# A nanobody at the surface of methyltransferase type 11

The starting design was a nanobody that sat against its target, methyltransferase type 11, with all three CDRs and part of its framework.

Target: MTTTTGYMFDNSTDEAARQLRFLGEILDSGTRRILTEIGLRPGWKVTDLGAGAGTLTSWLADQVGPGGHVTAVDLDPRYIPAGANVTVRAGDIRTMELDGSQQAVVARLVLMHLPEREQVLAQLVHALAPGGAIVVEDWDCTWRDMIRRSPSPRATQLVEQFQECLQSFGESRGADMGWAKRAQEAMLRLGLMDVESRIESRSWYGGTGICLLHRSNSIQREPQLLEAGMTHEDLAELRQVLMDPELVLSGYLMHSTVGRRPSPA

Starting nanobody: QVQLVESGGGMVQPGGSLRLSCAASGFPLIYFYMSWVRRAPGKGPEWVSTILGGNGKTNYADSVKGRFTISRDNAKNTLYLQMNSLKPEDTALYYCAAERGLFGPVHWGQGTQVTVSS

The two are predicted to dock like this:
């Protein structure tokens, strides 16, 4: 009958913390590879924008060592671990000043959600030291051919309906679902050098990776899904489907776009 | 840390008005997707309205469109829901919610009760 305020409206954050962990599990290995390829090394100053659970921040702190520094920025820094070479800043990237000394700036799943994304990108370029790199990683959510294997036509229907609702919510919230495809052009317009974009996705069995993220979203955004026409029964079944090892989903296409600030003379 | 506290609920006759407030602390609300969600007795949650952080664009459920207005006061870091022409079916516990993008967690307030009856 009446849902308690327990798991759905409860800021004890069990589900919030799980969702942030799932994002790290899906994304961190690709991001680490990109950062290694751009030359991340001891002594660097690096900014991690939208640090979330801070798992990338912790790895960065280890990589740059005691002679380097990591600035981790998030609107909600609760989950970012402290460290001797880590400064944790609660704040809005749109108004935050960074000095021009960063060897790298990473913005992962940030710019796609900001209507001011190109203005913010320009500001982040000015946070870089000459020769420093910016790494922008955002999902292209316009690619929707995600079901690689389905246990039933009902499972297919539920996953497709859920994806349709998420895209509608993103658009209504000012997210640009295709921004990732345009990040390279934006960097080129800003005069960044050595601009490259890498596109990755992988498959996940039910109960893993992107399927766990989708399940968490279905829980946390239940009111919007009900308003969009999914029933309580649909959502209960969807959550079971997302745990079913006979389901195989691709993740969204991650565009990792890298550019370097030119050295002036 | 992130906290959302609703107020302004109460009892009102059909056709009346109320204004709900949601005071946010620990973050600037302008940069979250802010929503009102309600739960009537014995029913599941129902999305009511959203205001976007950056551009302030608003959206409403069909059941409240034209009667309810979502707004914010950035200086007070407070979200509002002006509810006019209230009906008995608007009786519910009203929550505010903050979302940090599509793939991040949702933060909830504790709710404020609205009761519309003769």
């Amino acid at each position: 009958m009446t849902t308690t305020t327990g798991y759905m409206f409860d800021n004890s954050t069990d589900e919030a913390a799980r969702q942030l962990r799932f994002l790290g599990e899906i994304l961190d290995s690709g991001t680490r590879r990109i950062l290694t390829e751009i030359g991340l090394r001891p002594g660097w100053k690096v900014t991690d924008l939208g640090a979330g659970a801070g798992t990338l921040t912790s790895w960065l702190a280890d990589q740059v060592g005691p002679g380097g520094h990591v600035t981790a920025v998030d609107l909600d820094p609760r989950y970012i671990p402290a460290g001797a070479n880590v400064t944790v800043r609660a704040g809005d990237i749109r108004t935050m000043e960074l000095d021009g000394s960063q060897q790298a700036v990473v913005a992962r799943l940030v710019l796609m959600h900001l209507p001011e994304r190109e203005q913010v990108l320009a500001q982040l370029v000015h946070a870089l030291a000459p020769g420093g790199a910016i790494v922008v990683e955002d999902w292209d959510c316009t690619w929707r051919d995600m079901i690689r294997r389905s246990p039933s036509p009902r499972a297919t229907q539920l996953v497709e309906q859920f994806q349709e609702c998420l895209q509608s919510f993103g658009e209504s919230r000012g997210a640009d679902m295709g921004w990732a495809k345009r990040a390279q052009e934006a960097m080129l317009r800003l005069g960044l050098m050595d601009v490259e974009s890498r596109i990755e996705s992988r498959s996940w069995y039910g109960g893993t990776g992107i399927c766990l993220l989708h399940r968490s979203n279905s829980i946390q955004r239940e009111p919007q899904l009900l308003e969009a026409g999914m029933t309580h029964e649909d959502l209960a079944e969807l959550r079971q489907v997302l745990m079913d090892p006979e389901l195989v989903l691709s993740g969204y296409l991650m565009h990792s776009t890298v550019g370097r600030r030119p050295s002036p003379a | 840390q992130v906290q959302l506290v609703e107020s302004g609920g109460g009892m009102v006759q059909p056709g009346g008005s109320l204004r709900l407030s949601c005071a946010a602390s620990g973050f600037p609300l302008i940069y979250f997707y802010m929503s009102w969600v309600r739960r009537a007795p014995g029913k599941g949650p129902e999305w009511v309205s959203t205001i976007l952080g950056g551009n302030g664009k608003t959206n409403y459920a069909d059941s409240v469109k034209g009667r309810f207005t979502i707004s914010r006061d950035n200086a007070k870091n407070t979200l509002y829901l002006q509810m006019n022409s209230l009906k008995p079916e608007d009786t519910a516990l009203y929550y505010c919610a903050a979302e940090r993008g599509l793939f991040g967690p949702v933060h909830w307030g504790q709710g404020t009760q609205v009761t519309v009856s003769s």

Numbering runs sequentially along each chain rather than by an antibody scheme. In CDR3, L102 and F103 rested among largely hydrophobic target side chains, while E99 formed salt bridges with the target's R173 and R221. CDR1 reached the target's L75, D92 and R94, and joined CDR2 around R173. The framework, including P45 and W47, lay across the target's M8, F9 and P223.

All structures and binding effects here were computed rather than measured, and may be mistaken.

## CDR3 and the loops beside it

The first step combined R100G and F103V in CDR3, and predicted binding was far weaker. R100 had formed a salt bridge with the target's D74, and the F103 ring had nestled among the target's M112, H113, W139, C141 and Y252. The variant could not be placed reliably, so its contacts are unknown. Both replacements removed considerable bulk, and either could have been responsible. The starting design remained the current lead.

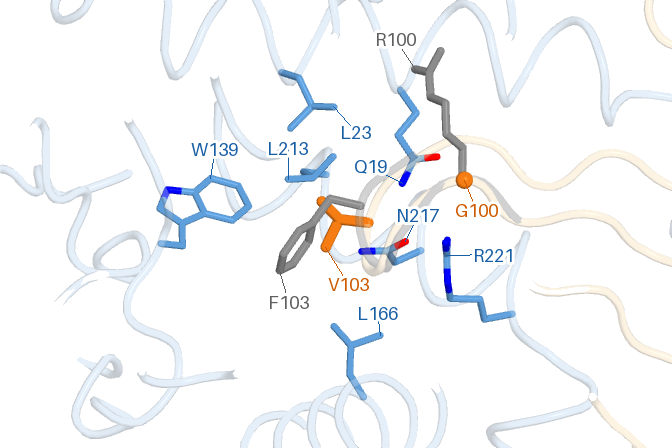
R100G and F103V, with old side chains in gray, new ones in orange, and target residues including Q19, W139 and R221 in blue. Each close-up shows one of several predicted models, with close polar atoms joined by dashes; the description keeps to bonds found in a majority of the models.

F32M in CDR1, together with F103W, was predicted to be neutral and was not kept. Methionine leaned on the target's L75 as phenylalanine had. W103 retained the old ring's neighbors and the backbone hydrogen bond to the target's Q19, and also reached L23 and L213. The pocket apparently had room for a larger aromatic, though the added contact brought the pair no net gain.

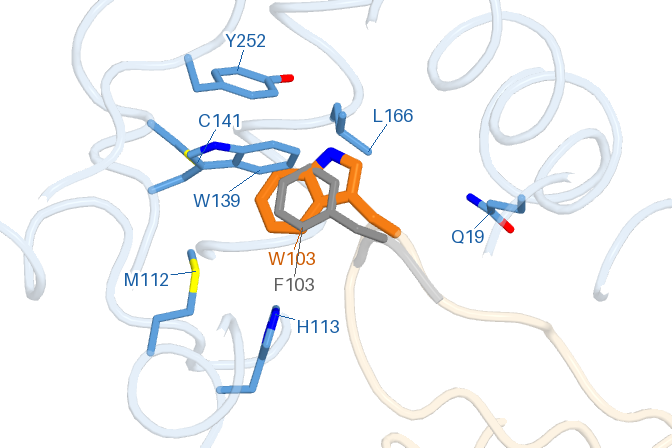
F103W among target residues including M112, H113, W139 and Y252.

With Y33S in CDR1 and P105A in CDR3, the design ranked about the same, and the current lead stayed. Y33 had lain against the target's R173 and hydrogen-bonded to the H113 backbone, whereas serine only grazed R173. Alanine kept proline's contact with the target's A16 but fell short of L20. Neither original side chain seemed indispensable.

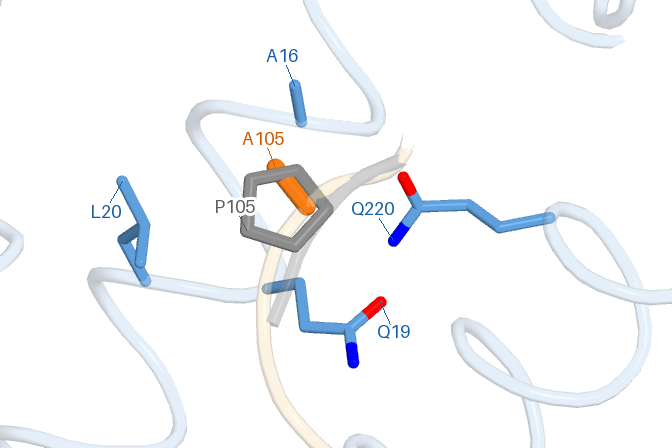
P105A beside the target's A16, Q19, L20 and Q220.

Next, L52T in CDR2 and L102M in CDR3 left predicted binding essentially unchanged, and neither was carried forward. Threonine still touched the target's R173. M102 preserved the backbone hydrogen bonds to the target's H113 and N217 and stayed against G170 and M177, exchanging F169 for L166. A flexible hydrophobic chain of similar size could evidently stand in for leucine.

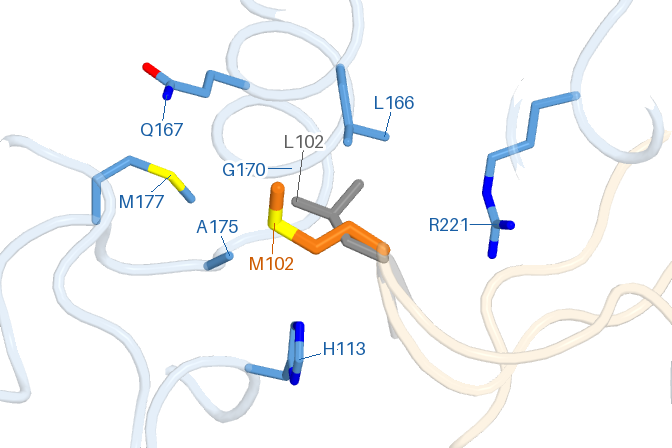
L102M with target residues including H113, L166, G170 and M177.

## The rim near L75 and E116

P28N in CDR1 and G54A in CDR2 were predicted to be neutral together, so the current lead held. P28 had only brushed the target's L75, and G54 its E116, and neither new residue made a lasting contact. There was probably little to lose at these peripheral positions.

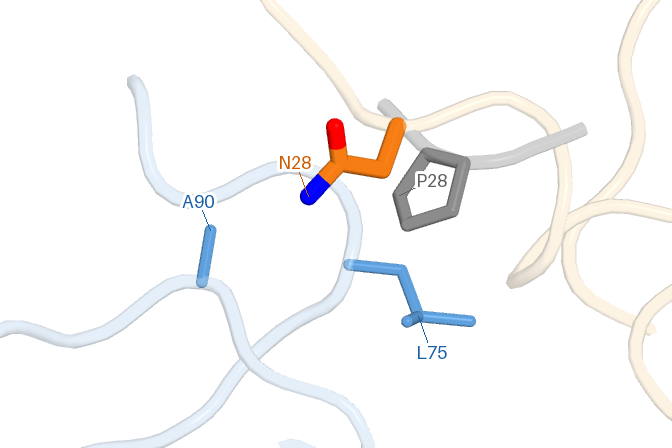
P28N near the target's L75 and A90.

The following step paired G54Y with R100L and was expected to enhance affinity. Where glycine had offered almost nothing, tyrosine lay against the target's P115, R173 and G174. L100 gave up the salt bridge to the target's D74 but stayed against L75, a suitable nonpolar partner. The gain may have come from the surface the ring covered, from no longer having to desolvate an arginine, or from both. This variant became the current lead.

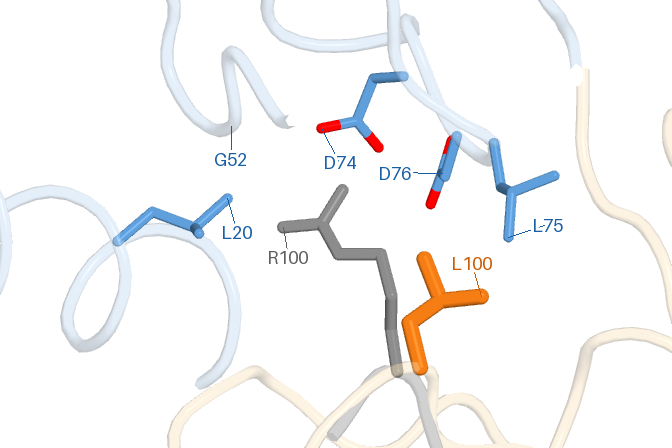
R100L with target residues including D74, L75 and D76.

## Along CDR3 and across to CDR1

Y31G with P105H ranked far worse and was set aside. Y31 had touched the target's L75, D92 and R94 and hydrogen-bonded to D92; glycine offered only a backbone hydrogen bond to R94. H105 gained hydrogen bonds to the target's Q19 and D76 but lost L20. The new polar contacts may not have paid for stripping position 31 or for putting a larger, polar ring in proline's place.

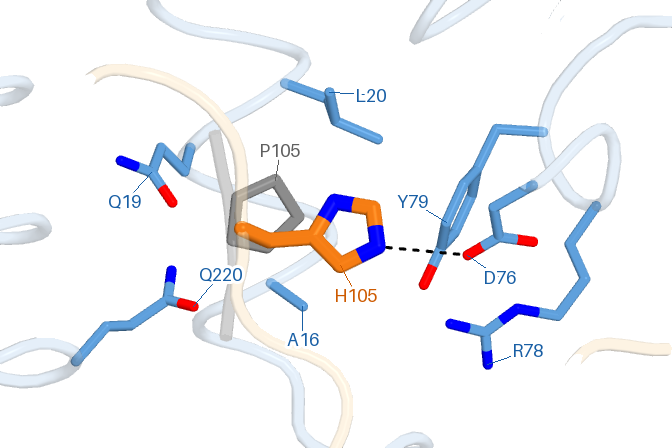
P105H among target residues including A16, Q19, L20 and D76.

A variant carrying E99Q and G101F was predicted to bind much more weakly and was dropped. Glutamine removed the charge that had paired with the target's R173 and R221. Phenylalanine added a bulky ring where the glycine backbone had come close enough to hydrogen-bond with R221. No dependable binding geometry emerged, so lost charge pairing and crowding are both only plausible explanations.

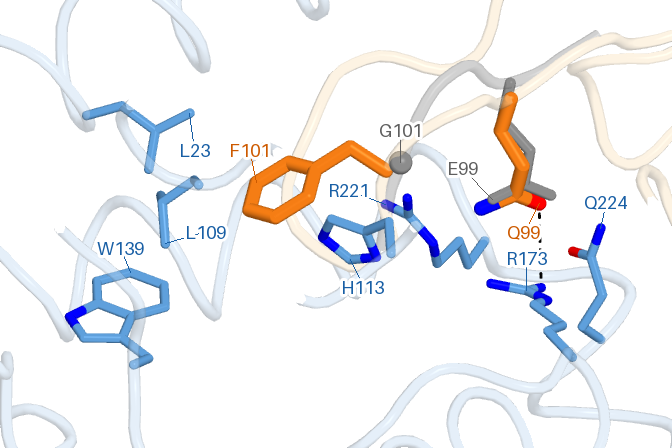
E99Q and G101F with target residues including H113, R173, R221 and Q224.

After L102I and F103L, predicted binding was far weaker, and the current lead was retained. L102 had fitted against the target's L166, F169, G170 and M177, next to the pocket holding F103. The new complex was too uncertain to read. Both replacements were hydrophobic, which suggests that shape mattered: isoleucine branches close to the backbone, and leucine lacks an aromatic ring's broad, flat face.

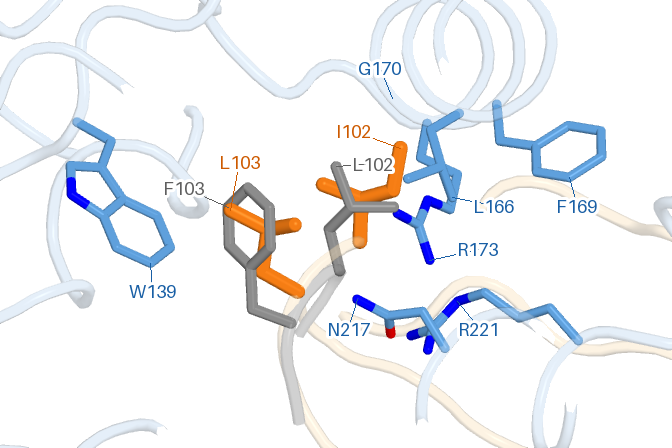
L102I and F103L near target residues including W139, L166, F169 and G170.

The combination of Y33Q and L100Y ranked level with the current lead and was not adopted. Glutamine stayed against the target's R173 and added a hydrogen bond to it. Y100 kept the contact with the target's L75 and extended to L114. Both positions appeared accommodating, but extra contacts alone did not lift the ranking.

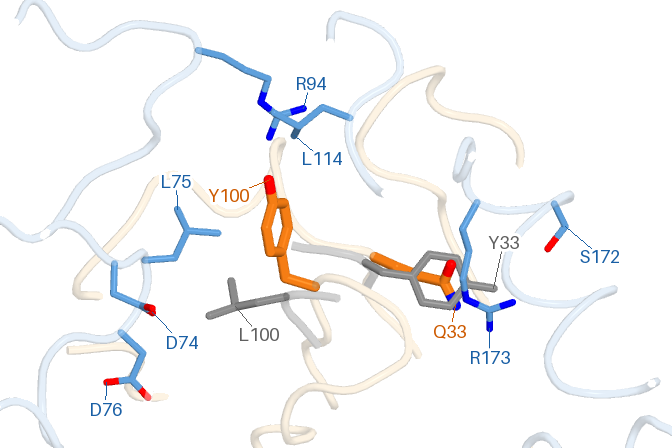
Y33Q and L100Y with target residues including L75, L114 and R173.

P105Q and H107S, both in CDR3, were expected to reduce affinity sharply and were discarded. Proline had sat against the target's A16 and L20, while H107 only skimmed R78 in the current lead. The variant had no trustworthy placement. Since alanine had been tolerated at 105, a longer polar chain there is a reasonable suspect, although H107S may have contributed.

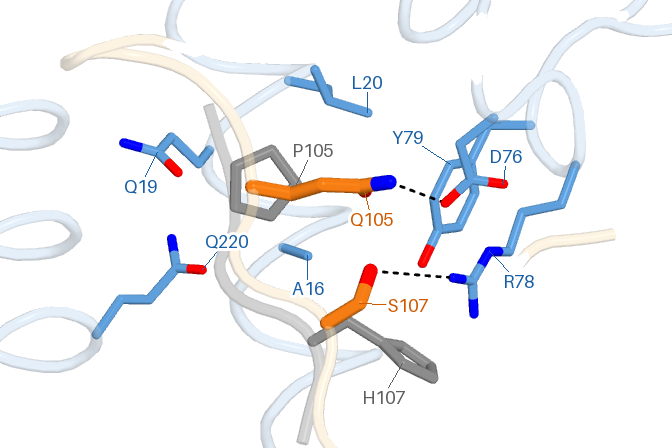
P105Q and H107S beside target residues including A16, L20, D76 and R78.

Pairing F103Y with P105L was predicted to be strongly deleterious, leaving the current lead in place. Again the contacts could not be established. Tryptophan had fitted at 103, so size alone was an unlikely problem there, but tyrosine's hydroxyl might be costly to bury near the target's W139. Alternatively, leucine may have been too bulky for proline's place beside the target's A16 and L20.

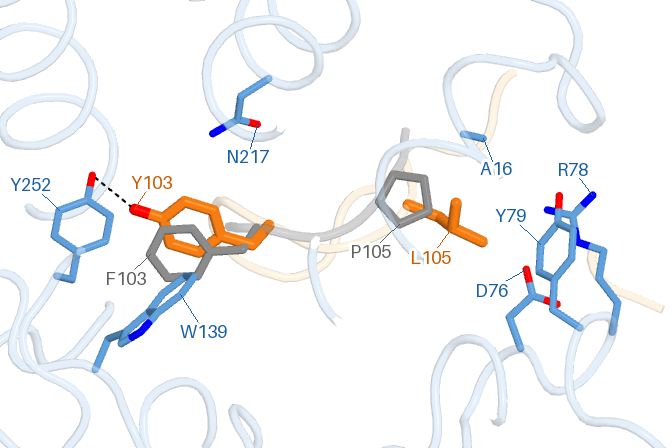
F103Y and P105L with target residues including A16, D76, W139 and Y252.

## CDR1 and CDR2 around R94, P115 and R173

With Y31S and Y33D in CDR1, the nanobody was predicted to bind more tightly, and both replacements entered the current lead. Serine kept tyrosine's contact with the target's L75 and its hydrogen bond to D92, and added a backbone hydrogen bond to R94. Aspartate turned the contact with the target's R173 into a salt bridge. Serine and glutamine at 33 had both appeared in neutral pairs, making charge an attractive explanation, but its effect was not separated from that of Y31S.

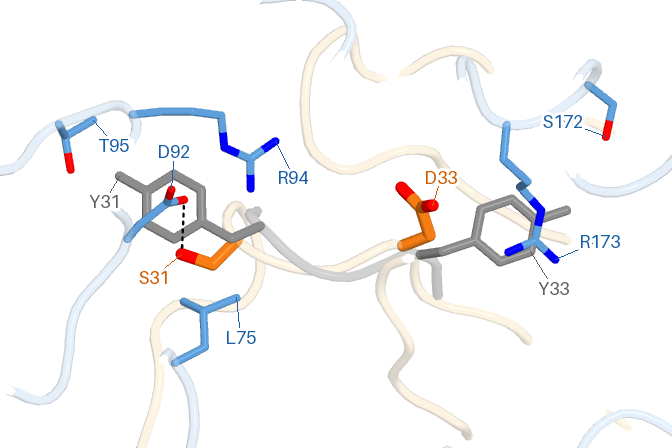
Y31S and Y33D with target residues including L75, D92, R94 and R173.

I30G in CDR1 and G53S in CDR2 together ranked better and were carried forward. Position 30 had no persistent contact with the target before or after. At 53, where glycine had also had none, serine hydrogen-bonded to the target's R94. That bond was the visible gain, though glycine at 30 could have helped by changing how the loop settled.

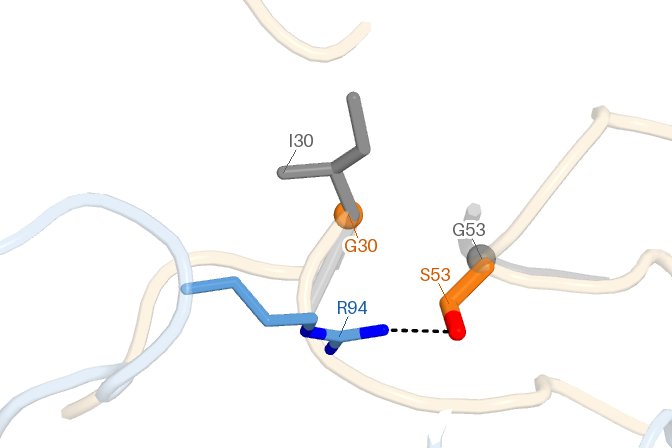
I30G and G53S with the target's R94.

Introducing F27M in CDR1 and Y54L in CDR2 made predicted binding weaker, so neither was kept. M27 lost phenylalanine's faint contact with the target's L75. Y54 had by then covered the target's P115 and E116, while leucine reached only P115. The salt bridge from the nanobody's D33 to R173 also disappeared, so part of the cost may have been indirect.

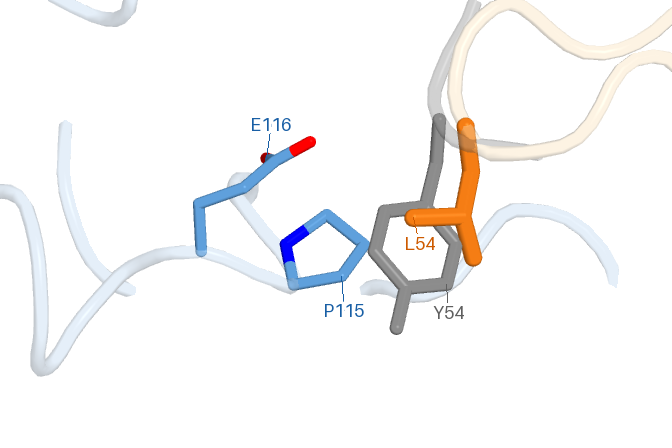
Y54L beside the target's P115 and E116.

## The interface as a whole

The best design carried I30G, Y31S, Y33D, G53S, G54Y and R100L. It ranked far better than the start, and its interface was predicted with confidence.

Final nanobody: QVQLVESGGGMVQPGGSLRLSCAASGFPLGSFDMSWVRRAPGKGPEWVSTILSYNGKTNYADSVKGRFTISRDNAKNTLYLQMNSLKPEDTALYYCAAELGLFGPVHWGQGTQVTVSS

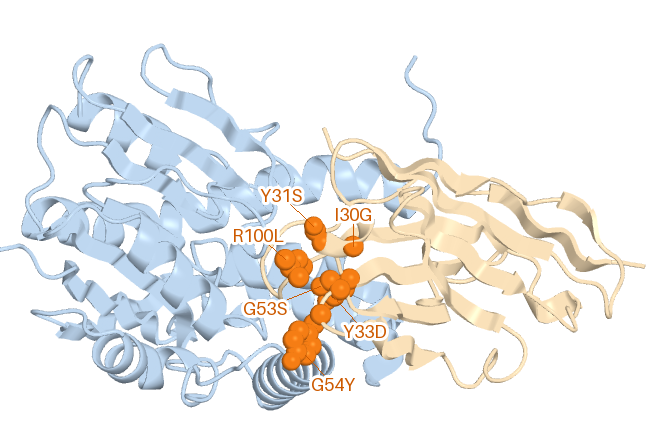
The final complex, with the target in pale blue, the nanobody in pale orange and side chains that differ from the start as orange spheres.

The predictions favored preserving the nanobody's CDR3 core: an acid at 99 facing the target's R173 and R221, glycine at 101, leucine or methionine at 102, phenylalanine or tryptophan at 103, and compact proline or alanine at 105. Position 100 did not need a positive charge and accepted leucine or tyrosine. The framework contacts around the target's P223 persisted but were never tested directly.

Around that core, they favored an acid at 33 against the target's R173, small hydrogen-bonding side chains at 31 and 53 toward D92 and R94, and tyrosine at 54 over P115 and E116. They disfavored designs with an aliphatic residue or tyrosine at 103, larger side chains at 101 or 105, isoleucine at 102, an uncharged residue at 99, or glycine at 31 or 100. Every replacement was tested with a partner, so these preferences for single positions remain inferences.